# Reading a Helical Binder's Interface on PAPS Reductase

The surface covered here mixes greasy and charged ground. A nonpolar patch containing a tryptophan lies beside several lysines and arginines, and loops rich in small and polar residues run along its edge. It belongs to phosphoadenosine 5'-phosphosulfate (PAPS) reductase, an enzyme that reduces PAPS to sulfite during sulfate assimilation. The binder is a small protein that lays two helices and the loop between them across this surface. All structures and outcomes below are computed, not measured, and whether any of these designs really binds is unknown.

Target sequence: MCVLNMESTLTEAELIATNMQSRKAGERLAWLYEQYGDRVVASSSFGLQAAVMLHLISEHAPKIPVVFVDTGYLFKETYEYIEQLKNKLNVDLRTYVPELTAARQEALYGKLWEGGADEQQKYAVINKIEPMNRALREIGGDIWLSGVRRAQSSTRKDRSFAEKQTKTTKVYPILDWADAQVNAYFAQNDLPRHPLEAQGYQTMGDWHSTVPVAEGENAEASRFNGQKYECGLHLDSGVQDFQI

Starting binder, the first template: SAEELREELQYVQKKIDNYQILLEFDDDLSEEQEEVIEEEGEYLKKMAEFLREMLEEEEEEEEEQ

Predicted complex (target, then binder):
């Protein structure tokens, strides 16, 4: 019976998910590094709850490299928060930036974030996708950790602890944490909050595209669905197009 | 033709990869933005499955020649 042999036929992602279920978050990180070593890589946006995963990594698996993509367009407060956490936590932070500085990008292409779907895609490729892909390639990890939690949105409600993607396996060590557990962790470990949290921000990204909750609707997302092939078939790693 | 199908599959797969990267900036995304990206990604995955099936059929026909 296939059920009786599930562990012998489990994919790597299913095996990881099973081992996450039976452990607490710190033990999950320690187990991941023990089993997979240099295959493990984390990323952080240094957003509102970033300190939780960063502290867990520093305490339980400090050799895991943490990729941070600095778009060059983050809030001043986010850059200050990054320095504060770097001084407090023992993490192997690997900062990646776009090949074009913000000033050069704007001189060549203007303010891409103010444009339509094609400009928004080019912005994402230059400032987010290419630097992240370069980081993953240079570091070589394929077990990719992030601080995603089911409680953060309805789209994450049924997410598995581990998901196989095209080139990596995504793993979510605090997937099952409620907001109360996050808040308790901050308090118990004296972790600083992001300075803008108290101002109603529920997302934290680039300054030109991040607003408090009451203004968070994005008309550009609707246009992606309304564009025939353009939104659905033409999103591309345009960095290759820029790399003469 | 098989070559045209390979090119289209590569293009679709690259878009899937890009969407997976964008979801990693979850703190940058509202729930509505995340939903749209995930819906588009699922559509692209179904398209890739379709293209793979067509490519396998086309390659089998070419091998039989």
């Amino acid at each position: 019976m296939c059920v009786l042999n599930m562990e012998s036929t489990l994919t790597e992602a299913e095996l990881i998910a099973t081992n996450m279920q039976s452990r607490k978050a710190g033990e999950r990180l320690a187990w991941l590094y023990e089993q997979y070593g240099d295959r493990v890589v984390a990323s952080s946006s240094f957003g509102l709850q970033a300190a939780v995963m960063l502290h867990l990594i520093s305490e339980h698996a400090p050799k895991i490299p943490v990729v941070f993509v600095d778009t060059g367009y983050l809030f001043k407060e986010t850059y200050e928060y990054i320095e504060q956490l770097k001084n407090k936590l023992n993490v192997d932070l690997r900062t990646y930036v776009p090949e074009l500085t913000a000033a050069r990008q704007e001189a060549l292409y203007g303010k891409l974030w103010e444009g339509g779907a094609d400009e928004q895609q080019k912005y994402a490729v230059i400032n987010k996708i290419e630097p992240m892909n370069r980081a993953l390639r240079e570091i070589g990890g394929d077990i990719w950790l992030s601080g995603v939690r089911r409680a953060q949105s309805s789209t994450r409600k049924d997410r598995s602890f581990a998901e196989k993607q095209t080139k990596t396996t995504k793993v979510y060590p605090i997937l099952d944490w409620a907001d109360a557990q996050v808040n308790a962790y901050f308090a118990q470990n004296d972790l600083p909050r992001h300075p803008l949290e108290a101002q109603g921000y529920q997302t934290m990204g680039d300054w030109h595209s991040t607003v408090p909750v009451a203004e968070g609707e994005n008309a550009e997302a609707s246009r992606f669905n309304g564009q025939k092939y353009e939104c659905g078939l033409h999103l591309d790693s345009g960095v290759q197009d820029f790399q003469i | 033709s098989a070559e045209e199908l390979r090119e289209e599959l590569q293009y679709v797969q690259k878009k899937i990869d890009n969407y997976q990267i964008l979801l990693e900036f979850d703190d940058d995304l509202s729930e509505e933005q995340e939903e749209v990206i995930e819906e588009e990604g699922e559509y692209l995955k179904k398209m890739a499955e379709f293209l793979r099936e067509m490519l396998e059929e086309e390659e089998e026909e070419e091998e039989e020649q």

In the starting model, helix 1 of the binder places Ile21 and Leu22 on the nonpolar patch, where the target offers Ile129, Met132 and Trp144. Phe25, at the start of the loop, packs against the target's Val69 and Lys128. Acidic binder residues face the basic ones: Glu24 pairs with Lys170, Asp26 with Arg156, Asp28 with Lys128, and Glu34 and Glu38 on helix 2 with Arg159. Each trial below changes the current template, and a change is kept only if it outperforms that template in silico.

## Helix 1 and the connecting loop

Trial 1 makes the change L22V, on the face of helix 1 that meets the target. It underperforms the template in silico, so Leu22 stays. In the template, Leu22 packs against the target's Ile129. The model of the valine version is too uncertain to give trustworthy contacts, so the structure cannot explain the result. One possible reason is size: valine is nonpolar too, but smaller, and has less surface to offer Ile129.

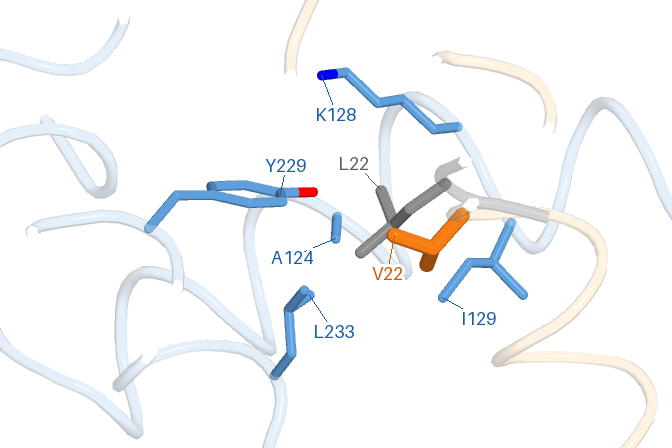
Close-up of L22V, with the old side chain in gray, the new one in orange and target residues, including Ile129 and Lys128, in blue. Each close-up shows one of several predicted models, with close polar atoms joined by dashes; the text goes by what most predictions agree on, which may be fewer bonds.

Trial 2 makes the change D28E, in the loop. It outperforms the template in silico, and Glu28 is carried forward. Asp28 forms a salt bridge with the target's Lys128, packs on Gly205 and hydrogen-bonds through its side chain to the Gly205 backbone. Glu28 keeps the salt bridge and the packing but loses that hydrogen bond, and it comes close to the target's Asp206, a like charge. The pose also shifts: the backbone of binder Gln20 now hydrogen-bonds to Lys170, and Glu34 packs on Arg156. The gain may come from keeping the negative charge beside Lys128 while contacts improve elsewhere.

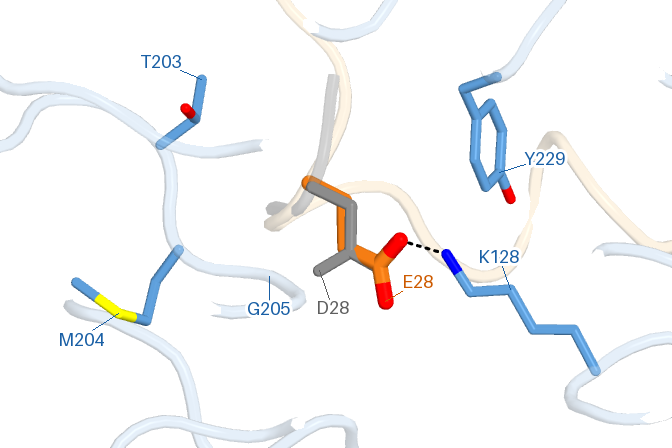
Close-up of D28E, with target residues including Lys128, Met204 and Gly205.

Trial 3 makes the change L29V, one position further along the loop. It underperforms the template in silico, and Leu29 stays. Leu29 makes only slight contact with the target's Thr203, whereas Val29 packs on Tyr229. Other gains come with the shifted pose: Gln13 packs on Thr166, Glu24 hydrogen-bonds to Ser43 and Ile37 packs on Tyr229. Against these, the backbone of Gln20 loses its hydrogen bond to Lys170, and binder Asp27 loses both its packing on Gly47 and its hydrogen bond to that residue's backbone. The likely lesson is that a better local contact does not make up for polar contacts lost nearby.

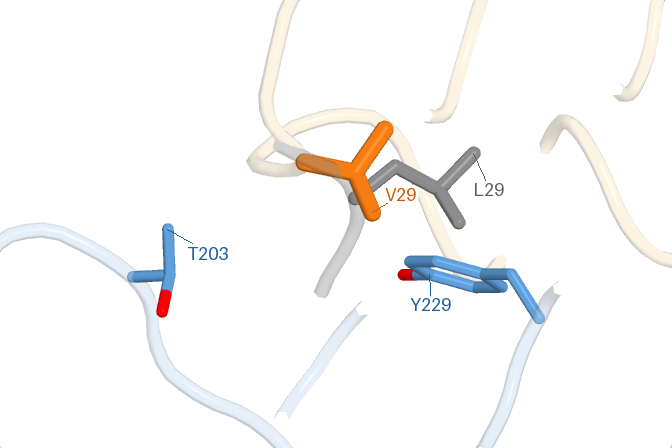
Close-up of L29V, with target residues Thr203 and Tyr229.

## Helix 2 over the serine-threonine stretch

Trial 4 makes the change E31Y, at the start of helix 2. It performs level with the template in silico, so it is not adopted and Glu31 stays. Glu31 packs on the target's Ser153 and hydrogen-bonds to Ser154, reaching both its side chain and its backbone. Tyr31 packs on Ser153 and Thr155 and keeps a hydrogen bond to Ser154, though not the one to the backbone. Tyrosine is larger but still has a polar hydroxyl, so added packing may offset the lost hydrogen bond.

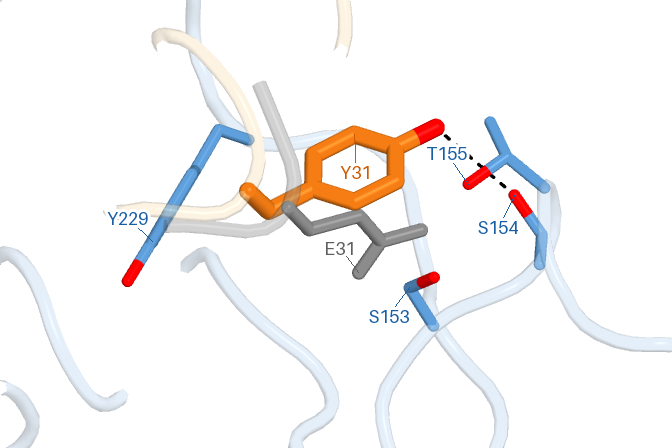
Close-up of E31Y, with target residues including Ser153, Ser154 and Thr155.

Trial 5 combines two changes, I16N on helix 1 and E35K on helix 2. The pair underperforms the template in silico, and neither is kept. Ile16 lies at the margin, just grazing the target's Thr166, and Asn16 has no lasting contact. At position 35, glutamate and lysine both pack on Thr155. The pose shifts, and the clearer losses are on helix 1, where Gln13 no longer hydrogen-bonds to Thr166 and Gln20 loses its hydrogen bonds to Gln165 and, through its backbone, to Lys170. Those losses may account for the drop, but the trial cannot say which change brings them about.

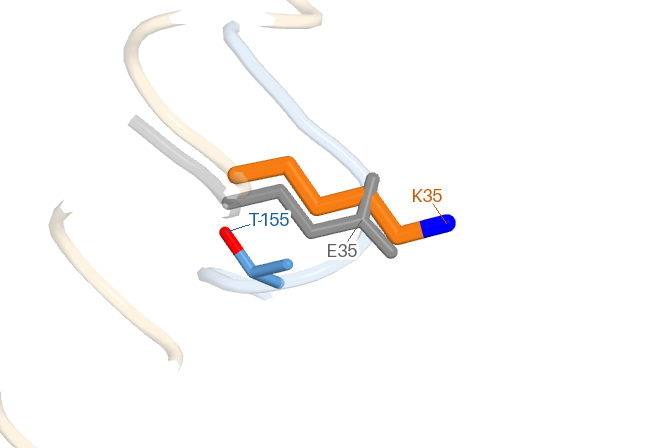
Close-up of E35K, with target residue Thr155.

## The polar edge of helix 1 and the outer rim

Trial 6 makes the change Q20E, on helix 1. It outperforms the template in silico, and Glu20 is carried forward. Gln20 packs on the target's Gln165, and its side chain hydrogen-bonds to Gln165 and to both the side chain and backbone of Thr166, while its own backbone hydrogen-bonds to Lys170. Glu20 retains all of this except the hydrogen bond to Gln165. Since the contacts barely change, the likeliest benefit is charge: glutamate is negative, and the target has Lys167 and Lys170 in this area. No salt bridge to either lysine appears in the model, so this remains a tentative reading.

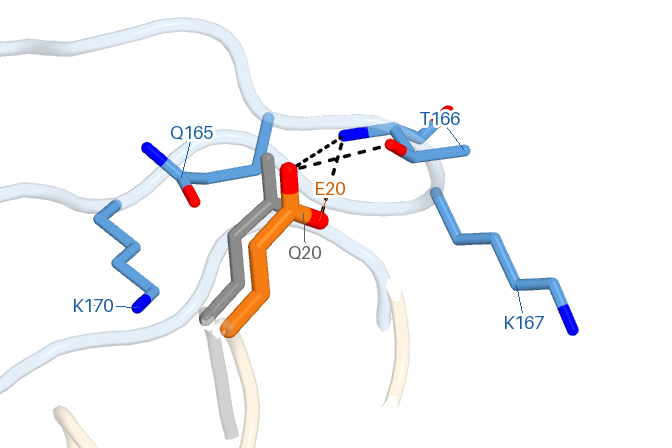
Close-up of Q20E, with target residues Gln165, Thr166, Lys167 and Lys170.

Trial 7 combines E20R, at that same position, with Y43K on helix 2. The pair underperforms the template in silico by a large margin, and both are dropped. Arg20 keeps only a faint contact with Thr166, so the packing on Gln165 and all of Glu20's hydrogen bonds are gone. Tyr43 starts with only a light touch on Leu235, and Lys43 has no lasting contact. As the pose shifts, binder Lys15 gains a salt bridge with Asp118 and contacts with Gln121, but Gln13 loses its hydrogen bond to Thr166 and Ile21 its packing on Met132 and Asn133. A positive side chain near the target's lysines is a plausible cause, although Y43K may contribute.

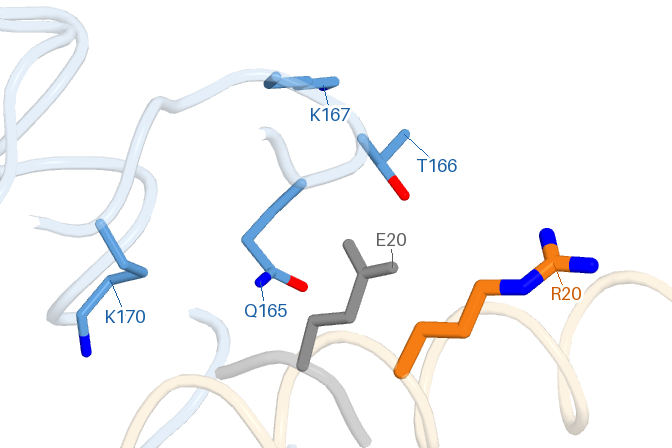
Close-up of E20R, with target residues Gln165, Thr166, Lys167 and Lys170.

Trial 8 makes the change Y19H, on helix 1. It underperforms the template in silico, and Tyr19 stays. Tyr19 packs on the target's Leu233, while His19 scarcely reaches it, and the pose shifts. Histidine is smaller and more polar than tyrosine, which probably makes it a poorer partner for leucine.

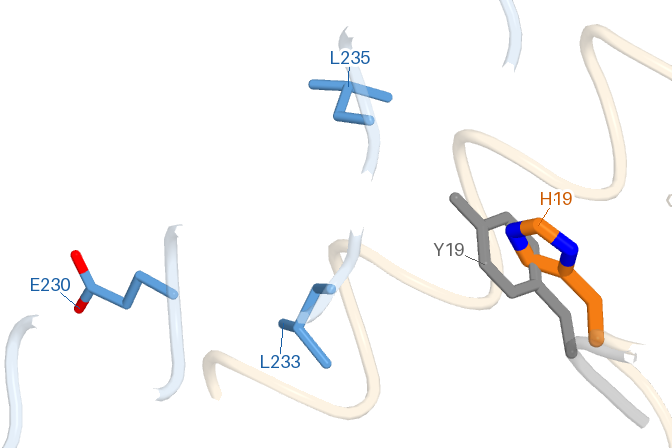
Close-up of Y19H, with target residues Glu230, Leu233 and Leu235.

Trial 9 makes the change E40H, on helix 2. It performs level with the template in silico, and Glu40 stays. Glu40 packs on the target's Leu233, and His40 has no steady contact at all. A charged side chain gains little from leucine, which may be why losing this contact costs so little.

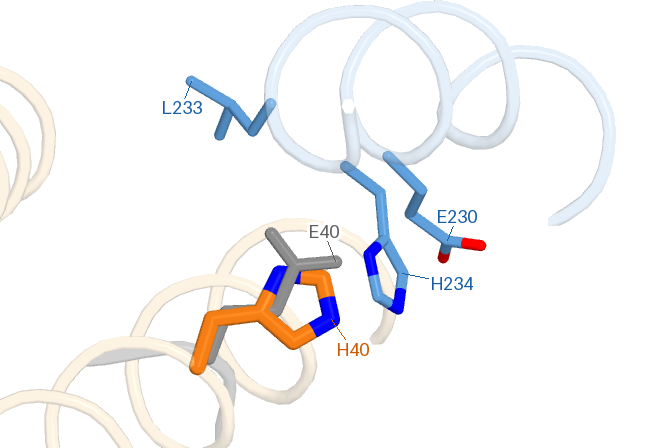
Close-up of E40H, with target residues Glu230, Leu233 and His234.

## The nonpolar patch and its border

Trial 10 combines E24W on helix 1 with V36M on helix 2. The pair outperforms the template in silico, and both changes are carried forward. Glu24 packs on the target's Trp144 and Lys170 and forms a salt bridge with Lys170. Trp24 gives up the salt bridge but packs on Met132, Leu136, Trp144, Gln165, Thr168 and Lys170, and hydrogen-bonds to Gln165. Val36 packs on Glu230, whereas Met36 has no steady contact here. The pose shifts, adding a hydrogen bond from Asp26 to Ser146 but losing Gln13's to Thr166 and Ile21's packing on Trp144. Tryptophan's large aromatic surface suits this patch and probably matters most, but the two changes are not tested apart.

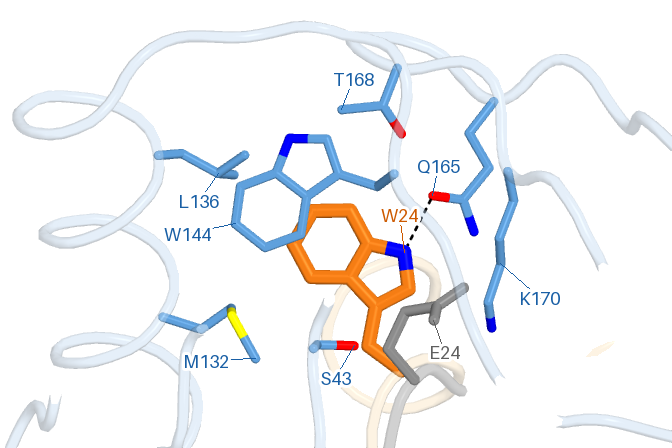
Close-up of E24W, with target residues including Met132, Leu136, Trp144, Gln165 and Lys170.

Trial 11 makes the change D17H, on helix 1. It outperforms the template in silico, and His17 is carried forward. Asp17 only brushes the target's Thr166 and Lys167. His17 packs on both and hydrogen-bonds to Asn133, as does neighboring Asn18. Some contacts go: Ile21 no longer packs on Asn133, and the backbones of Glu20 and Leu23 lose hydrogen bonds to Gln165 and Lys170. The larger, still polar histidine probably helps by making firmer contact than aspartate.

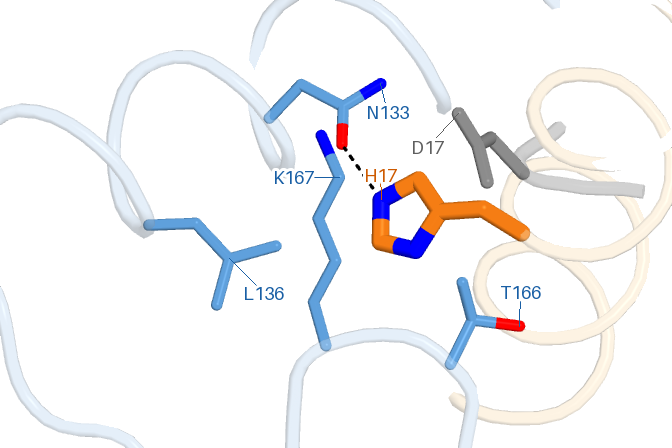
Close-up of D17H, with target residues Asn133, Leu136, Thr166 and Lys167.

## The loop again, and the far end of helix 2

Trial 12 makes the change L29M, returning to the loop. It underperforms the template in silico, and Leu29 stays. Leu29 still only grazes Thr203, while the backbone of Met29 hydrogen-bonds to the target's Arg223. Asp26 gains a salt bridge with Lys170, and the backbone of Leu23 a hydrogen bond to the same residue. In exchange, Trp24 loses its packing on Leu136, Asp27 on Gly47 and Met36 on Tyr229. As with L29V, Asp27's packing on Gly47 disappears, which suggests that position 29 matters more for its neighbors than for its own contact.

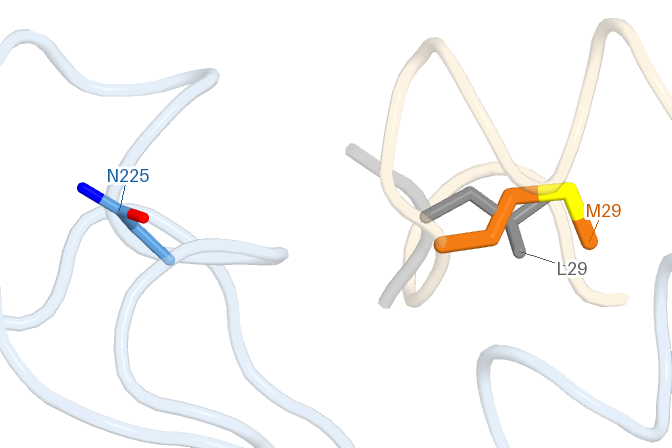
Close-up of L29M, with target residue Asn225.

Trial 13 makes the change S30D, at the end of the loop. It performs level with the template in silico, and Ser30 stays. Ser30 has slight contact with Thr203, and Asp30 has slight contact with Thr203 and Ser222. Glu31 loses its hydrogen bond to the Ser154 backbone, and Met36 its packing on Tyr229. With so little contact at position 30 itself, a small effect is unsurprising.

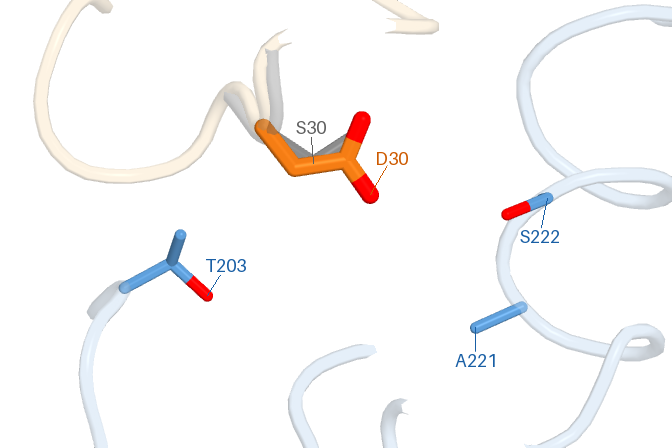
Close-up of S30D, with target residues Thr203, Ala221 and Ser222.

Trial 14 makes the change A48R, far along helix 2. It performs level with the template in silico, and Ala48 stays. Neither side chain has a steady contact with the target, so even a large, positive arginine has little to act on.

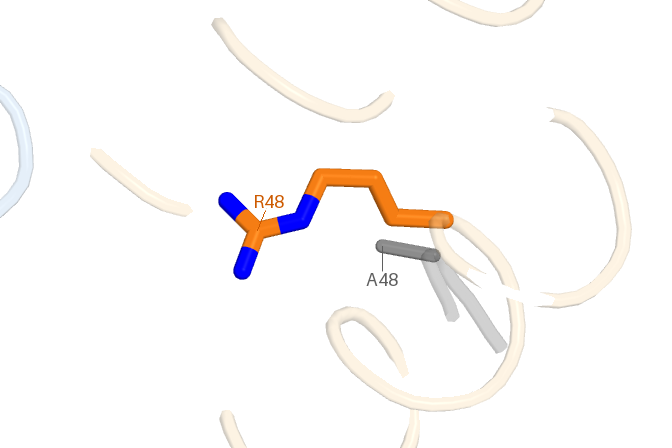
Close-up of A48R, where no target residue is close enough to be drawn.

Trial 15 combines D27P and S30D, both in the loop. The pair underperforms the template in silico by a large margin, and neither is kept. Asp27 packs on the target's Ser45 and Gly47, its side chain hydrogen-bonds to Ser45 and to the Gly47 backbone, and its backbone hydrogen-bonds to that of Met204. Pro27 keeps only traces of contact with Thr203 and Met204, and Asp30 has none that lasts. The pose shifts, and Trp24 loses its hydrogen bond to Gln165 while Asp26 loses its own to Ser146. S30D alone is level on this same template, so suspicion falls on proline, which has neither a polar side chain nor a backbone N–H.

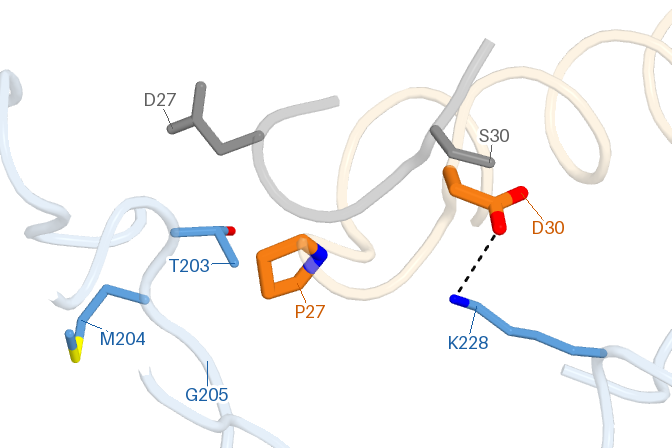
Close-up of D27P and S30D, with the old binder laid onto the new pose and target residues Thr203, Met204, Gly205 and Lys228.

Trial 16 combines D27P with E40K on helix 2. This pair also underperforms the template in silico by a large margin, and neither is kept. Pro27 again loses all of Asp27's hydrogen bonds, leaving faint contact with Val148 and Arg156. Lys40 packs on Leu233, where Glu40 had only slight contact with Gly232. The pose shifts, and Trp24 loses its packing on Leu136 and Thr168 and its hydrogen bond to Gln165. Proline's missing polar groups are again the likely reason, though E40K is not tested alone.

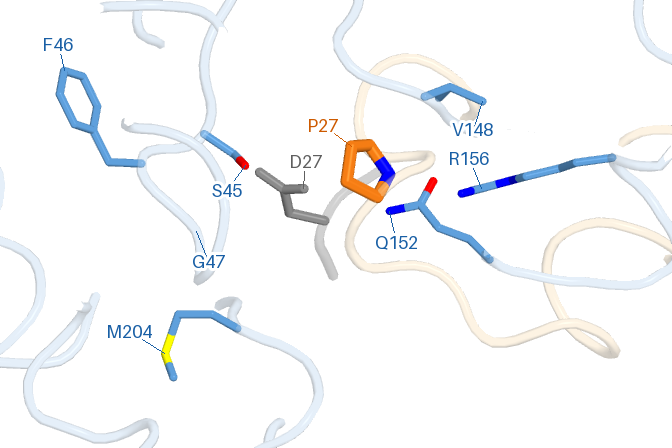
Close-up of D27P, with target residues including Ser45, Gly47, Val148, Arg156 and Met204.

The best design is therefore the template that emerges from trial 11, carrying D17H, Q20E, E24W, D28E and V36M. It outperforms the starting binder in silico by a large margin.

Final binder: SAEELREELQYVQKKIHNYEILLWFDDELSEEQEEMIEEEGEYLKKMAEFLREMLEEEEEEEEEQ

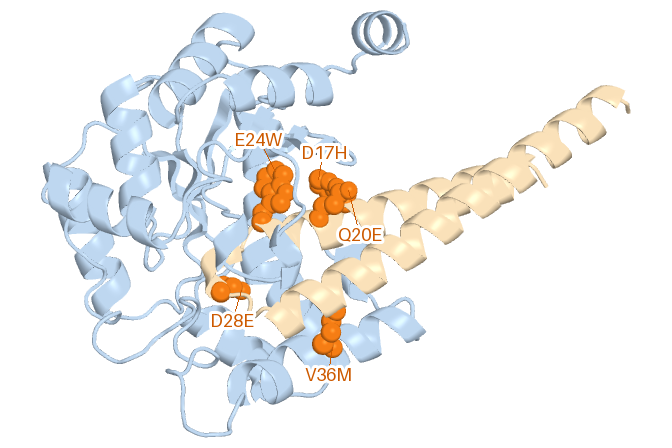
The whole final complex, with the target in pale blue, the binder in pale orange and the side chains that differ from the start as orange spheres.

## What this target wants from a binder

The predictions favor a nonpolar core on helix 1. Leucine is preferred to valine at position 22, opposite Ile129, and a broad aromatic at position 24 appears to suit the patch around Met132, Leu136 and Trp144, though tryptophan there is tested only together with V36M. Tyrosine is preferred to histidine at position 19, beside Leu233.

Around that core, the predictions favor polar side chains matched to their surroundings. Position 20 does best with glutamate, near Thr166 and the lysines, and arginine there is best avoided, with the caution that it is tested alongside Y43K. Position 17 favors histidine over aspartate, so negative charge is not the answer everywhere near those lysines. Position 28 favors glutamate, which keeps the salt bridge to Lys128.

In the loop, the predictions favor keeping aspartate at position 27, where side chain and backbone both hold the target. Proline there coincides with a large drop in two different pairings. Leucine at position 29 is also worth keeping, since neither valine nor methionine matches it. Positions 30, 31, 40 and 48 each tolerate the one single change tried there, so they offer room for adjustment but little sign of predicted gain.